Designing a minibinder against the bactofilin CcmA

The starting design is a 73-residue minibinder against CcmA, a cytoskeletal protein of the bactofilin family from Sinobacterium. All structures and outcomes here are computed predictions, so real binding may differ.

Starting design: QSSRLLFLRRLRELSNRNLPIDDIASVRIIFNVQDNGEDKVRVEFLYKDGSEEVILFDDEEFAEANNIRLLDQ

Target: MFGKKSSTATFSNATTLVAYGTLIKGDIQFAGTLEIEGRIEGNISAESGSKATVRILERGEVEGDINVPSAIVNGRVAGNVYSNEHLELASNAVIDGSVHYNVIEMAKGAQVNGNLMHATDQPEVKAIEHFADGVADGEAEPC

Modelled complex:
């Protein structure tokens, strides 16, 4: 009798901690929760289709872009942040880059050294581009 | 990028100033700085020629214009 165990179903509730004093060079793809007190030099992304959250704690540092559904930032990010569900910038957050968000909460002292780009800014612009093709039909000019 | 343009246009409208958007190289945003006991959002504009401009926005007006929820206290 031997136990074979499939490792295929363990990602949804896992928590990964990058402790203070740890340096990771390279990109990270994760599911579940990623908590960072150390330093990451690389991009952080969620596994496709997962409900992932990254938490960058006060001493946490990231040099690279972050692309996740949900993020809570209380440390430093040098790069762009893309969050399509929920983003919280806590009091010690410093983002050196632009922030792309759907829902964002910000605390006193949070700092963004870049642009704030809300999710609705992008899909609507593509629709305007399609309308310009329709104007080429030579009907009434709306302006 | 068109989303950046929309963001900068919102800041121009909220400031009620003729910000030269095409000349802005970068923006720094600091939430809830104190100004005479009132919470403001400090926005520092760095222009492509190296000059800088600072505008203080009312925090509630800034948040509403940018779809931001302010965390209370």
């Amino acid at each position: 009798m031997f136990g074979k165990k499939s490792s295929t179903a363990t990602f949804s509730n896992a928590t990964t901690l990058v402790a203070y004093g740890t340096l990771i060079k390279g990109d990270i793809q994760f599911a579940g929760t990623l908590e960072i007190e150390g330093r990451i030099e690389g991009n952080i992304s969620a596994e496709s289709g997962s409900k992932a959250t990254v938490r960058i704690l006060e001493r946490g540092e990231v040099e690279g872009d972050i692309n996740v559904p949900s993020a809570i930032v209380n440390g430093r990010v040098a790069g762009n942040v893309y969050s399509n569900e929920h983003l919280e910038l806590a009091s010690n957050a410093v983002i050196d880059g632009s922030v792309h968000y759907n829902v964002i909460e910000m605390a006193k002292g949070a700092q963004v050294n870049g642009n704030l780009m809300h999710a609705t800014d992008q899909p609507e612009v593509k629709a305007i581009e399609h309308f310009a093709d329709g104007v080429a039909d030579g009907e009434a000019e709306p302006c | 990028q068109s989303s950046r343009l929309l963001f900068l246009r919102r800041l121009r409208e909220l400031s009620n100033r003729n910000l030269p958007i095409d000349d802005i190289a970068s923006v720094r945003i600091i939430f809830n700085v104190q100004d005479n006991g009132e919470d403001k959002v400090r926005v520092e504009f760095l222009y492509k020629d190296g000059s800088e401009e600072v505008i203080l926005f009312d925090d509630e007006e800034f948040a509403e214009a940018n779809n931001i929820r302010l965390l209370d206290q």

The binder grips the target through two stretches of backbone hydrogen bonds. In its first strand, Val27, Ile29 and Phe31 pair with the target between Gly109 and Gly114. In its C-terminal loop, Arg69 and Leu71 pair with target Ile104 and Met106. Binder Phe7, Ile29 and Phe62 gather around target Leu116, and the first helix reaches target Asp121. Mutations always refer to the binder.

Round 1 makes p.Arg28Leu and p.Ile29Gln in the first strand, and the variant is predicted to be a worse binder than the start. Leu28 loses arginine's hydrogen bond to target Asn113. Gln29 lies against target Gln111, while binder Ile30 takes over the contacts with target Val112 and Leu116, suggesting that the strand slips by one residue. Either mutation could account for the loss.

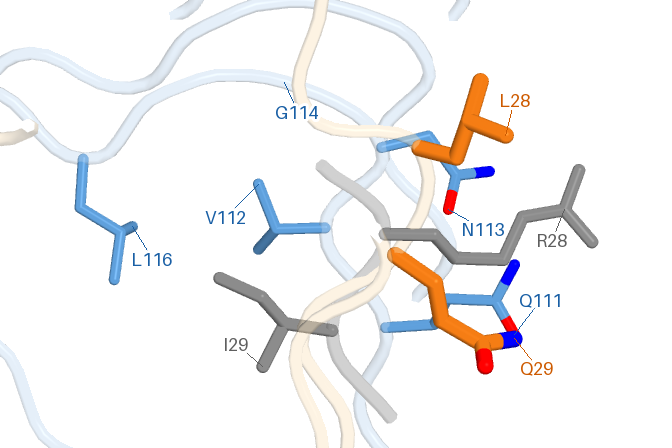
The mutations p.Arg28Leu and p.Ile29Gln near target Gln111, Val112 and Asn113, with old side chains gray, new ones orange and target residues blue. Dashes in these pictures mark polar contacts in a single prediction; the text goes by what most predictions agree on, which may be fewer bonds.

Round 2 tries p.Phe62Tyr in the second helix, and predicted affinity falls sharply. Phe62 rests on target Leu116, whereas the variant has no reliable placement. The only addition is a hydroxyl, which probably suits this greasy contact poorly, since burying one without a partner is costly.

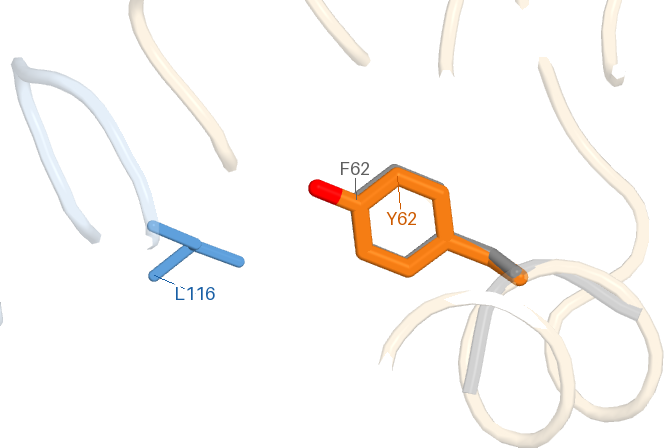
The p.Phe62Tyr variant laid onto the earlier pose, beside target Leu116.

Given p.Ile68Phe in round 3, the model expects much weaker binding. Ile68, in the C-terminal loop, nestles against target Ile104 and Met106, and no convincing complex emerges with phenylalanine. Both residues are hydrophobic, so the ring's size or shape is the likely problem.

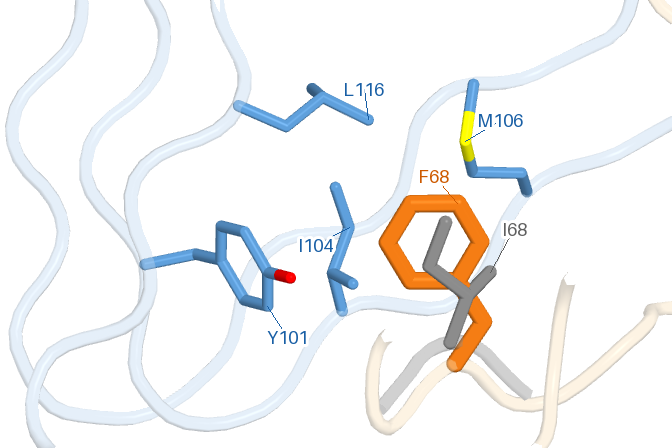
The p.Ile68Phe mutation among target Tyr101, Ile104, Met106 and Leu116.

After round 4's p.Ser2Arg, p.Arg4Gln, p.Arg28Tyr and p.Gln34Arg, modelled binding is reduced. In the first helix, Arg2 reaches target Pro142 and Gln4 adds target Met117. In the strand, Tyr28 hydrogen-bonds to target Gln111 instead of Asn113, and Arg34 loses a glancing contact with target Lys108. Binder Arg10 also drops its bond to the backbone of target Leu116. The new contacts apparently do not repay these losses.

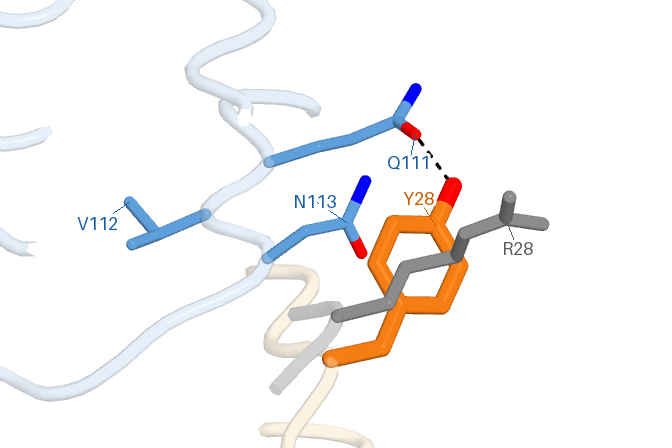
The p.Arg28Tyr mutation beside target Gln111, Val112 and Asn113.

Round 5 pairs p.Leu8Val with p.Leu71Phe, giving a far worse predicted binder than the start. Leu8 in the first helix only grazes target Asn115, while Leu71 sits among target Glu88, Glu105, Met106 and Ala107. The variant cannot be placed with confidence, so its contacts cannot tell us which mutation matters.

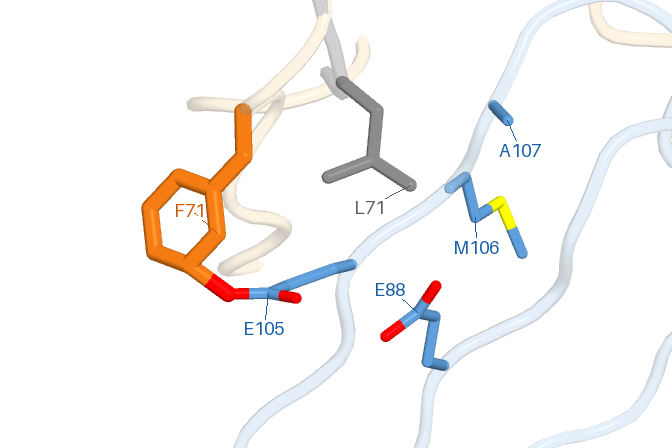
The p.Leu71Phe mutation with target Glu88, Glu105, Met106 and Ala107.

With p.Arg4Ser and p.Arg10Met in round 6, affinity is expected to drop steeply. In the starting helix, Arg4 lies on target Asn115, and Arg10 forms a salt bridge with target Asp121 and a hydrogen bond to the backbone of target Leu116. Serine has less reach and methionine has no charge, which may explain why no dependable pose remains.

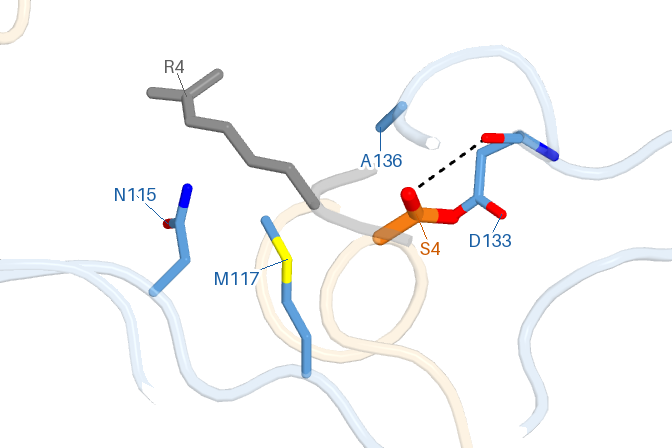
The p.Arg4Ser mutation near target Asn115 and Met117.

Round 7 combines p.Arg10Val, p.Gln34Trp, p.Asn66Tyr and p.Arg69Val, and the model expects greatly diminished binding. Val10 cannot keep the salt bridge, and Val69 puts a short neutral side chain where arginine lay against the acidic target Glu105. The two new aromatics also add bulk. Without a trustworthy complex, these possible causes cannot be separated.

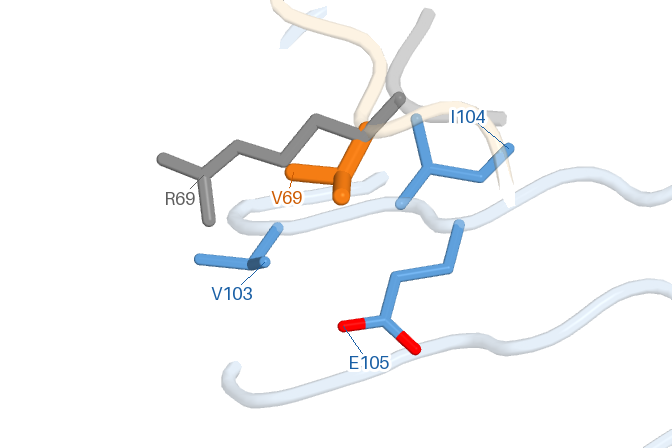
The p.Arg69Val mutation alongside target Val103, Ile104 and Glu105.

Binding after p.Gln1Ser and p.Phe31Leu in round 8 is predicted to improve. Leu31 keeps the strand's backbone bonds to target Gly109 and Ala110 and its contact with target Met106, and adds target Ala107 and Lys108. Ser1 gives up only faint contacts. A better fit at position 31 is plausible, though it is not tested alone. Both mutations are carried forward.

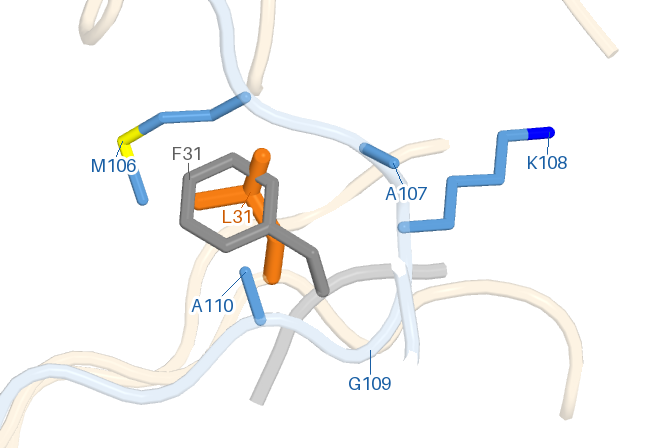
The p.Phe31Leu mutation against target Met106 through Ala110.

Round 9 brings p.Arg9Leu, p.Arg28Phe, p.Ile68Trp and p.Leu70Val, and the variant is computed to bind far worse than the best design so far. Binder positions 9 and 70 have little or no target contact to lose. Phe28 cannot make arginine's side-chain hydrogen bond, and Trp68 puts an even larger ring where phenylalanine fared badly. No reliable pose is found, consistent with crowding near target Ile104 and Met106.

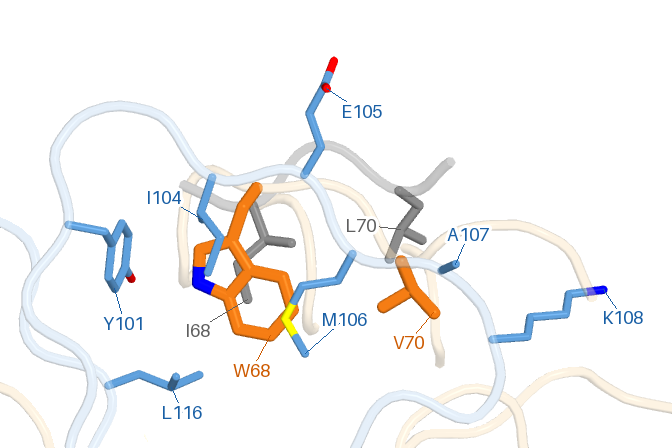
The mutations p.Ile68Trp and p.Leu70Val laid onto the earlier pose, near target Ile104 and Met106.

With p.Ile29Thr and p.Leu71Ile in round 10, predicted affinity stays about level. Thr29 keeps the backbone bond to target Val112 but loses the packing against it and target Leu116. Ile71 reproduces leucine's contacts. Preserved backbone pairing may be why the pair is tolerated, but neither mutation is kept.

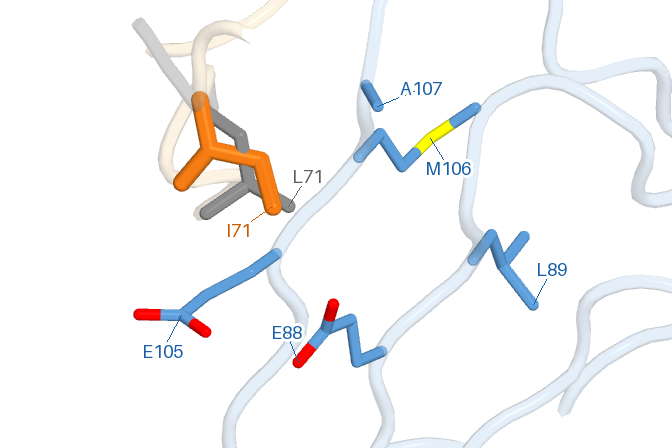
The p.Leu71Ile mutation among target Glu88, Glu105, Met106 and Ala107.

Given p.Arg10Phe and p.Arg28Ala in round 11, the model expects much poorer binding. These remove the groups that form the salt bridge to target Asp121 and the hydrogen bond to target Asn113, and the binder's placement becomes uncertain. Either polar link could matter.

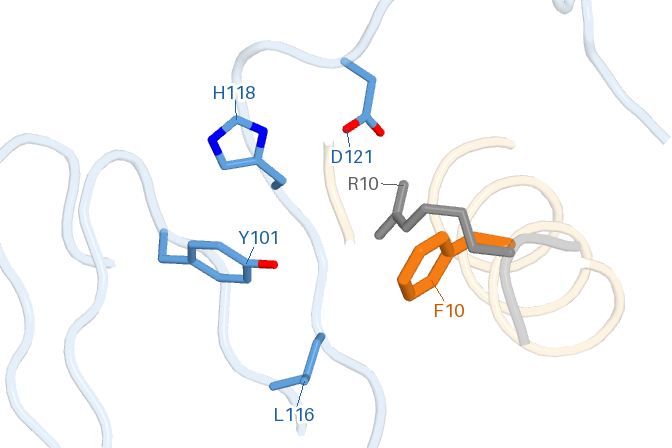
The p.Arg10Phe mutation laid onto the earlier pose, near target Leu116, His118 and Asp121.

After p.Asn66Leu in round 12, modelled binding is greatly reduced. The pose shifts, and the backbone of this second-helix residue bonds to target Thr16 instead of Tyr101. Binder Leu6 and Arg10 both lose hold of target Asp121. Leucine can make the same backbone bond as asparagine, so the contacts do not explain why the binder moves.

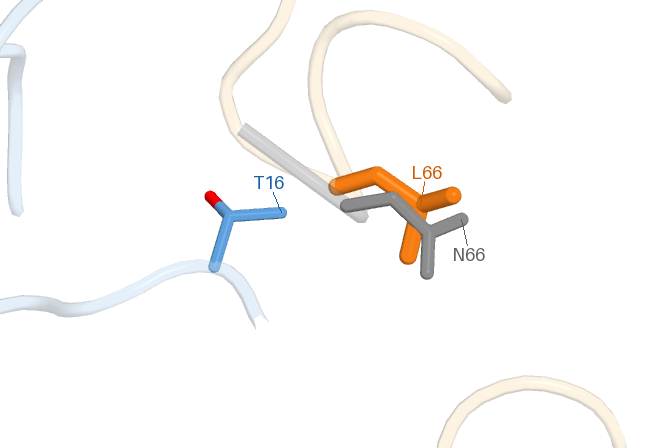
The p.Asn66Leu mutation beside target Thr16, with the old binder laid onto the new pose.

Round 13 tries p.Asn32Met in the first strand, giving a better predicted binder than the best design so far. Neither residue contacts the target steadily. Binder Val33 gains a contact with target Lys108, while binder Ile29 loses its packing against target Val112. The benefit is presumably indirect, and the mutation is kept.

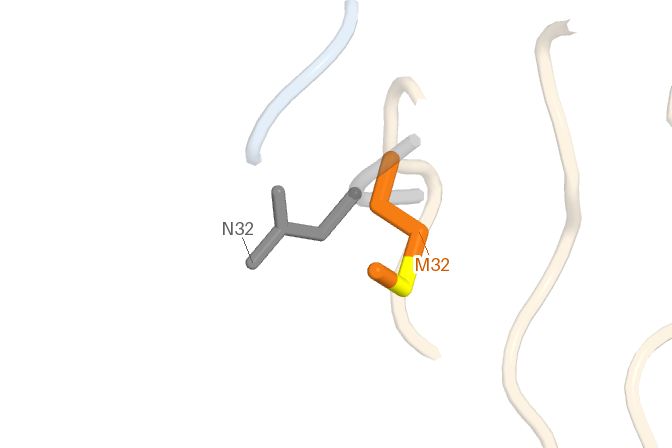
The p.Asn32Met mutation, with no target residue close enough to draw.

With p.Leu6Phe and p.Leu71Phe in round 14, affinity is expected to stay roughly the same. Both rings keep the old contacts, with Phe6 adding target Pro123 and Phe71 adding target Leu89. Binder Arg10 regains its bond to target Leu116. Extra contact brings no clear gain, and neither mutation is kept. Phe71 is tolerated here, however, so round 5 cannot simply mean that a ring never fits.

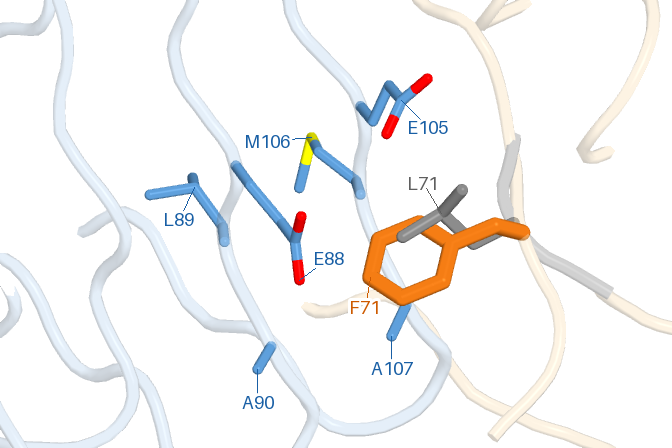
The p.Leu71Phe mutation near target Glu88, Leu89, Glu105 and Met106.

Given p.Ser2Ala, p.Ile29Gln, p.Asn66Leu and p.Asn67Gly in round 15, the model expects improved binding. The pose shifts, with Gln29 hydrogen-bonding to target Gln111 and binder Ile30 taking over target Val112 and Leu116. Leu66 keeps the backbone bond to target Tyr101, Gly67 only brushes target His118 where asparagine rested on it, and Ala2 has no steady contact. Both Gln29 and Leu66 appeared in losing variants, so context matters. Perhaps the flexible glycine helps accommodate its leucine neighbour. All four are carried forward.

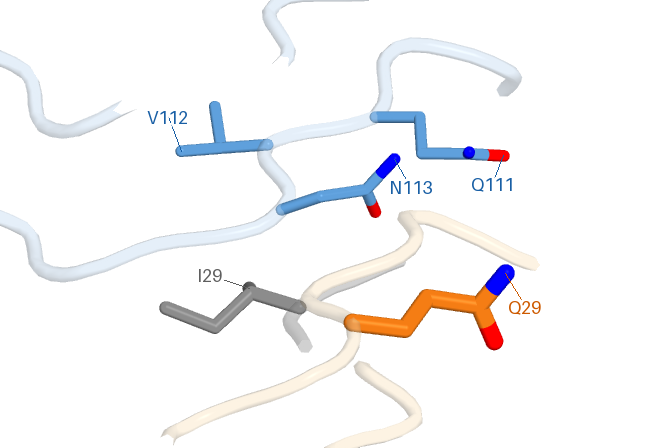
The p.Ile29Gln mutation near target Gln111, Val112 and Asn113, with the old binder laid onto the new pose.

After round 16's p.Gln29Glu, p.Leu31Val, p.Phe62Leu and p.Leu71Asn, predicted binding is far weaker. Glu29 adds a charge and Val31 shortens a side chain, both beside target Gln111. Leu62 removes the ring from target Leu116, and Asn71 puts a polar group by target Met106. There is no credible pose, and lost hydrophobic packing is one possible reason.

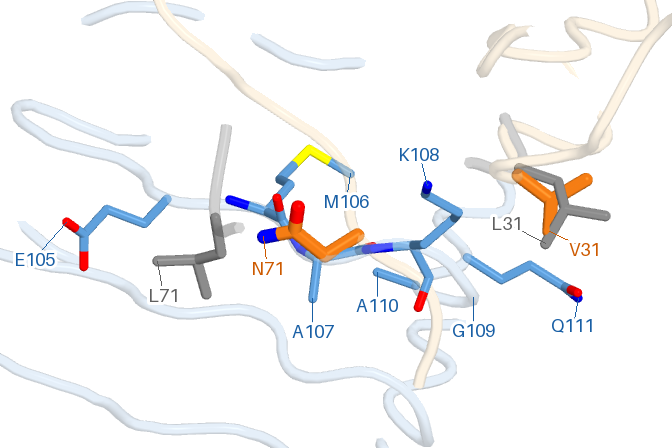
The mutations p.Leu71Asn and p.Leu31Val laid onto the earlier pose, along target Glu105 through Gln111.

Round 17 makes p.Phe7Gln, p.Arg28Tyr, p.Leu66Ser and p.Arg69Trp, and the variant is predicted to be a far worse binder. It sits in a different place. Gln7 leaves target Asn115 and Leu116, while Tyr28, Ser66 and Trp69 make backbone bonds to target Leu23, Thr16 and Gln29, respectively. Losing the Phe7 ring may weaken the original site, though any of the four could contribute.

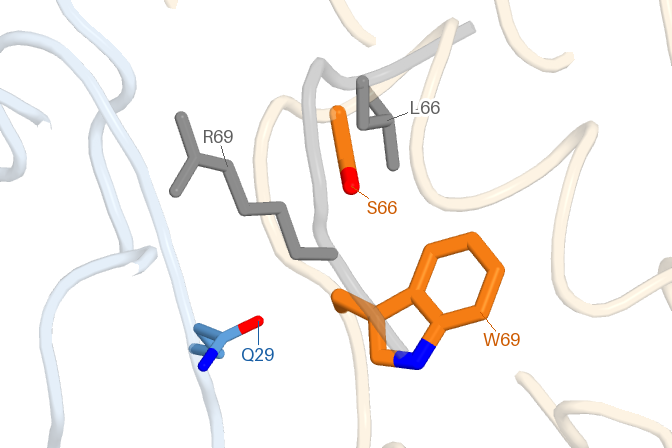
The mutations p.Arg69Trp and p.Leu66Ser with target Gln29, the old binder laid onto the new pose.

With p.Leu31Met and p.Val33Thr in round 18, affinity is expected to rise. Since round 15, Leu31 has rested on target Gln111. Met31 returns to target Met106, Ala107 and Lys108 and restores the backbone bonds to target Gly109 and Ala110. Binder Gln29 now pairs with target Val112, and Thr33 newly skims target Lys108. The long, flexible methionine may help the strand recover its original alignment, though the two mutations are not separated. Both are kept.

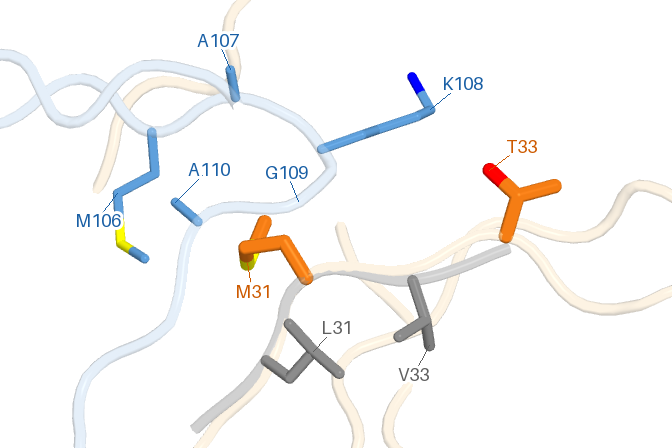
The mutations p.Leu31Met and p.Val33Thr near target Met106 through Ala110, with the old binder laid onto the new pose.

Given p.Ser3Tyr and p.Gly67Ile in round 19, the model expects severely diminished binding. Ser3 in the first helix touches target Met117, and Gly67 in the loop lies close to target Tyr101, Ile104 and His118. Both replacements are much bulkier, and isoleucine also restricts the backbone. Either could explain the lack of a reliable complex.

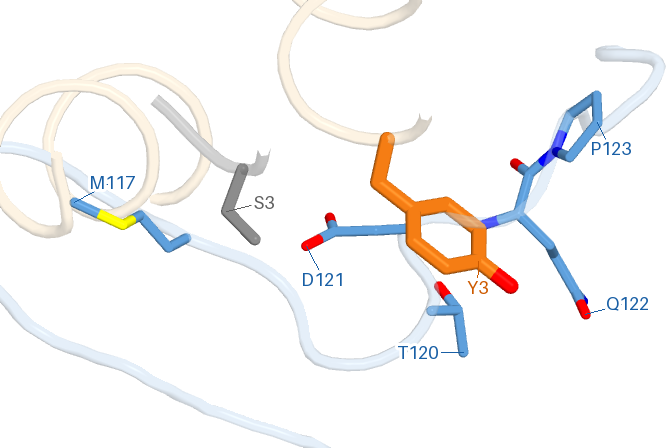
The p.Ser3Tyr mutation laid onto the earlier pose, near target Met117 and Asp121.

The best design overall is the one from round 18, which has a confidently modelled interface and is predicted to bind far better than the start. It carries p.Gln1Ser, p.Ser2Ala, p.Ile29Gln, p.Phe31Met, p.Asn32Met, p.Val33Thr, p.Asn66Leu and p.Asn67Gly.

Final design: SASRLLFLRRLRELSNRNLPIDDIASVRQIMMTQDNGEDKVRVEFLYKDGSEEVILFDDEEFAEALGIRLLDQ

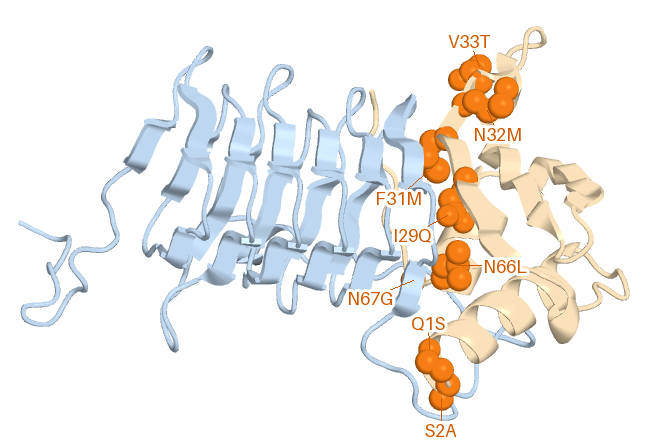
The final complex, with the target pale blue, the binder pale orange and side chains that differ from the start as orange spheres.

For this target, the predictions favor backbone pairing from binder positions 27, 29 and 31 to the target's Gly109 to Gly114 stretch, and from positions 69 and 71 to target Ile104 and Met106. Position 31 does well with a flexible hydrophobic residue such as leucine or methionine. Position 29 can take glutamine in a suitable context, where it hydrogen-bonds to the target backbone. Position 71 accepts leucine, isoleucine and, in one setting, phenylalanine.

The predictions also favor keeping binder Phe7 and Phe62 on target Leu116, and binder Ile68 on target Ile104 and Met106. Binder Met32 helps without a steady contact, and binder Asp39 ends up in a salt bridge with target Lys108. Keeping binder Arg10 is prudent, since every variant replacing it fares far worse, although it is never changed alone and is not among the final contacts. They argue against a hydroxyl on the ring at 62, an aromatic at 68, added bulk at 3 and 67 together, and leucine at 66 introduced on its own.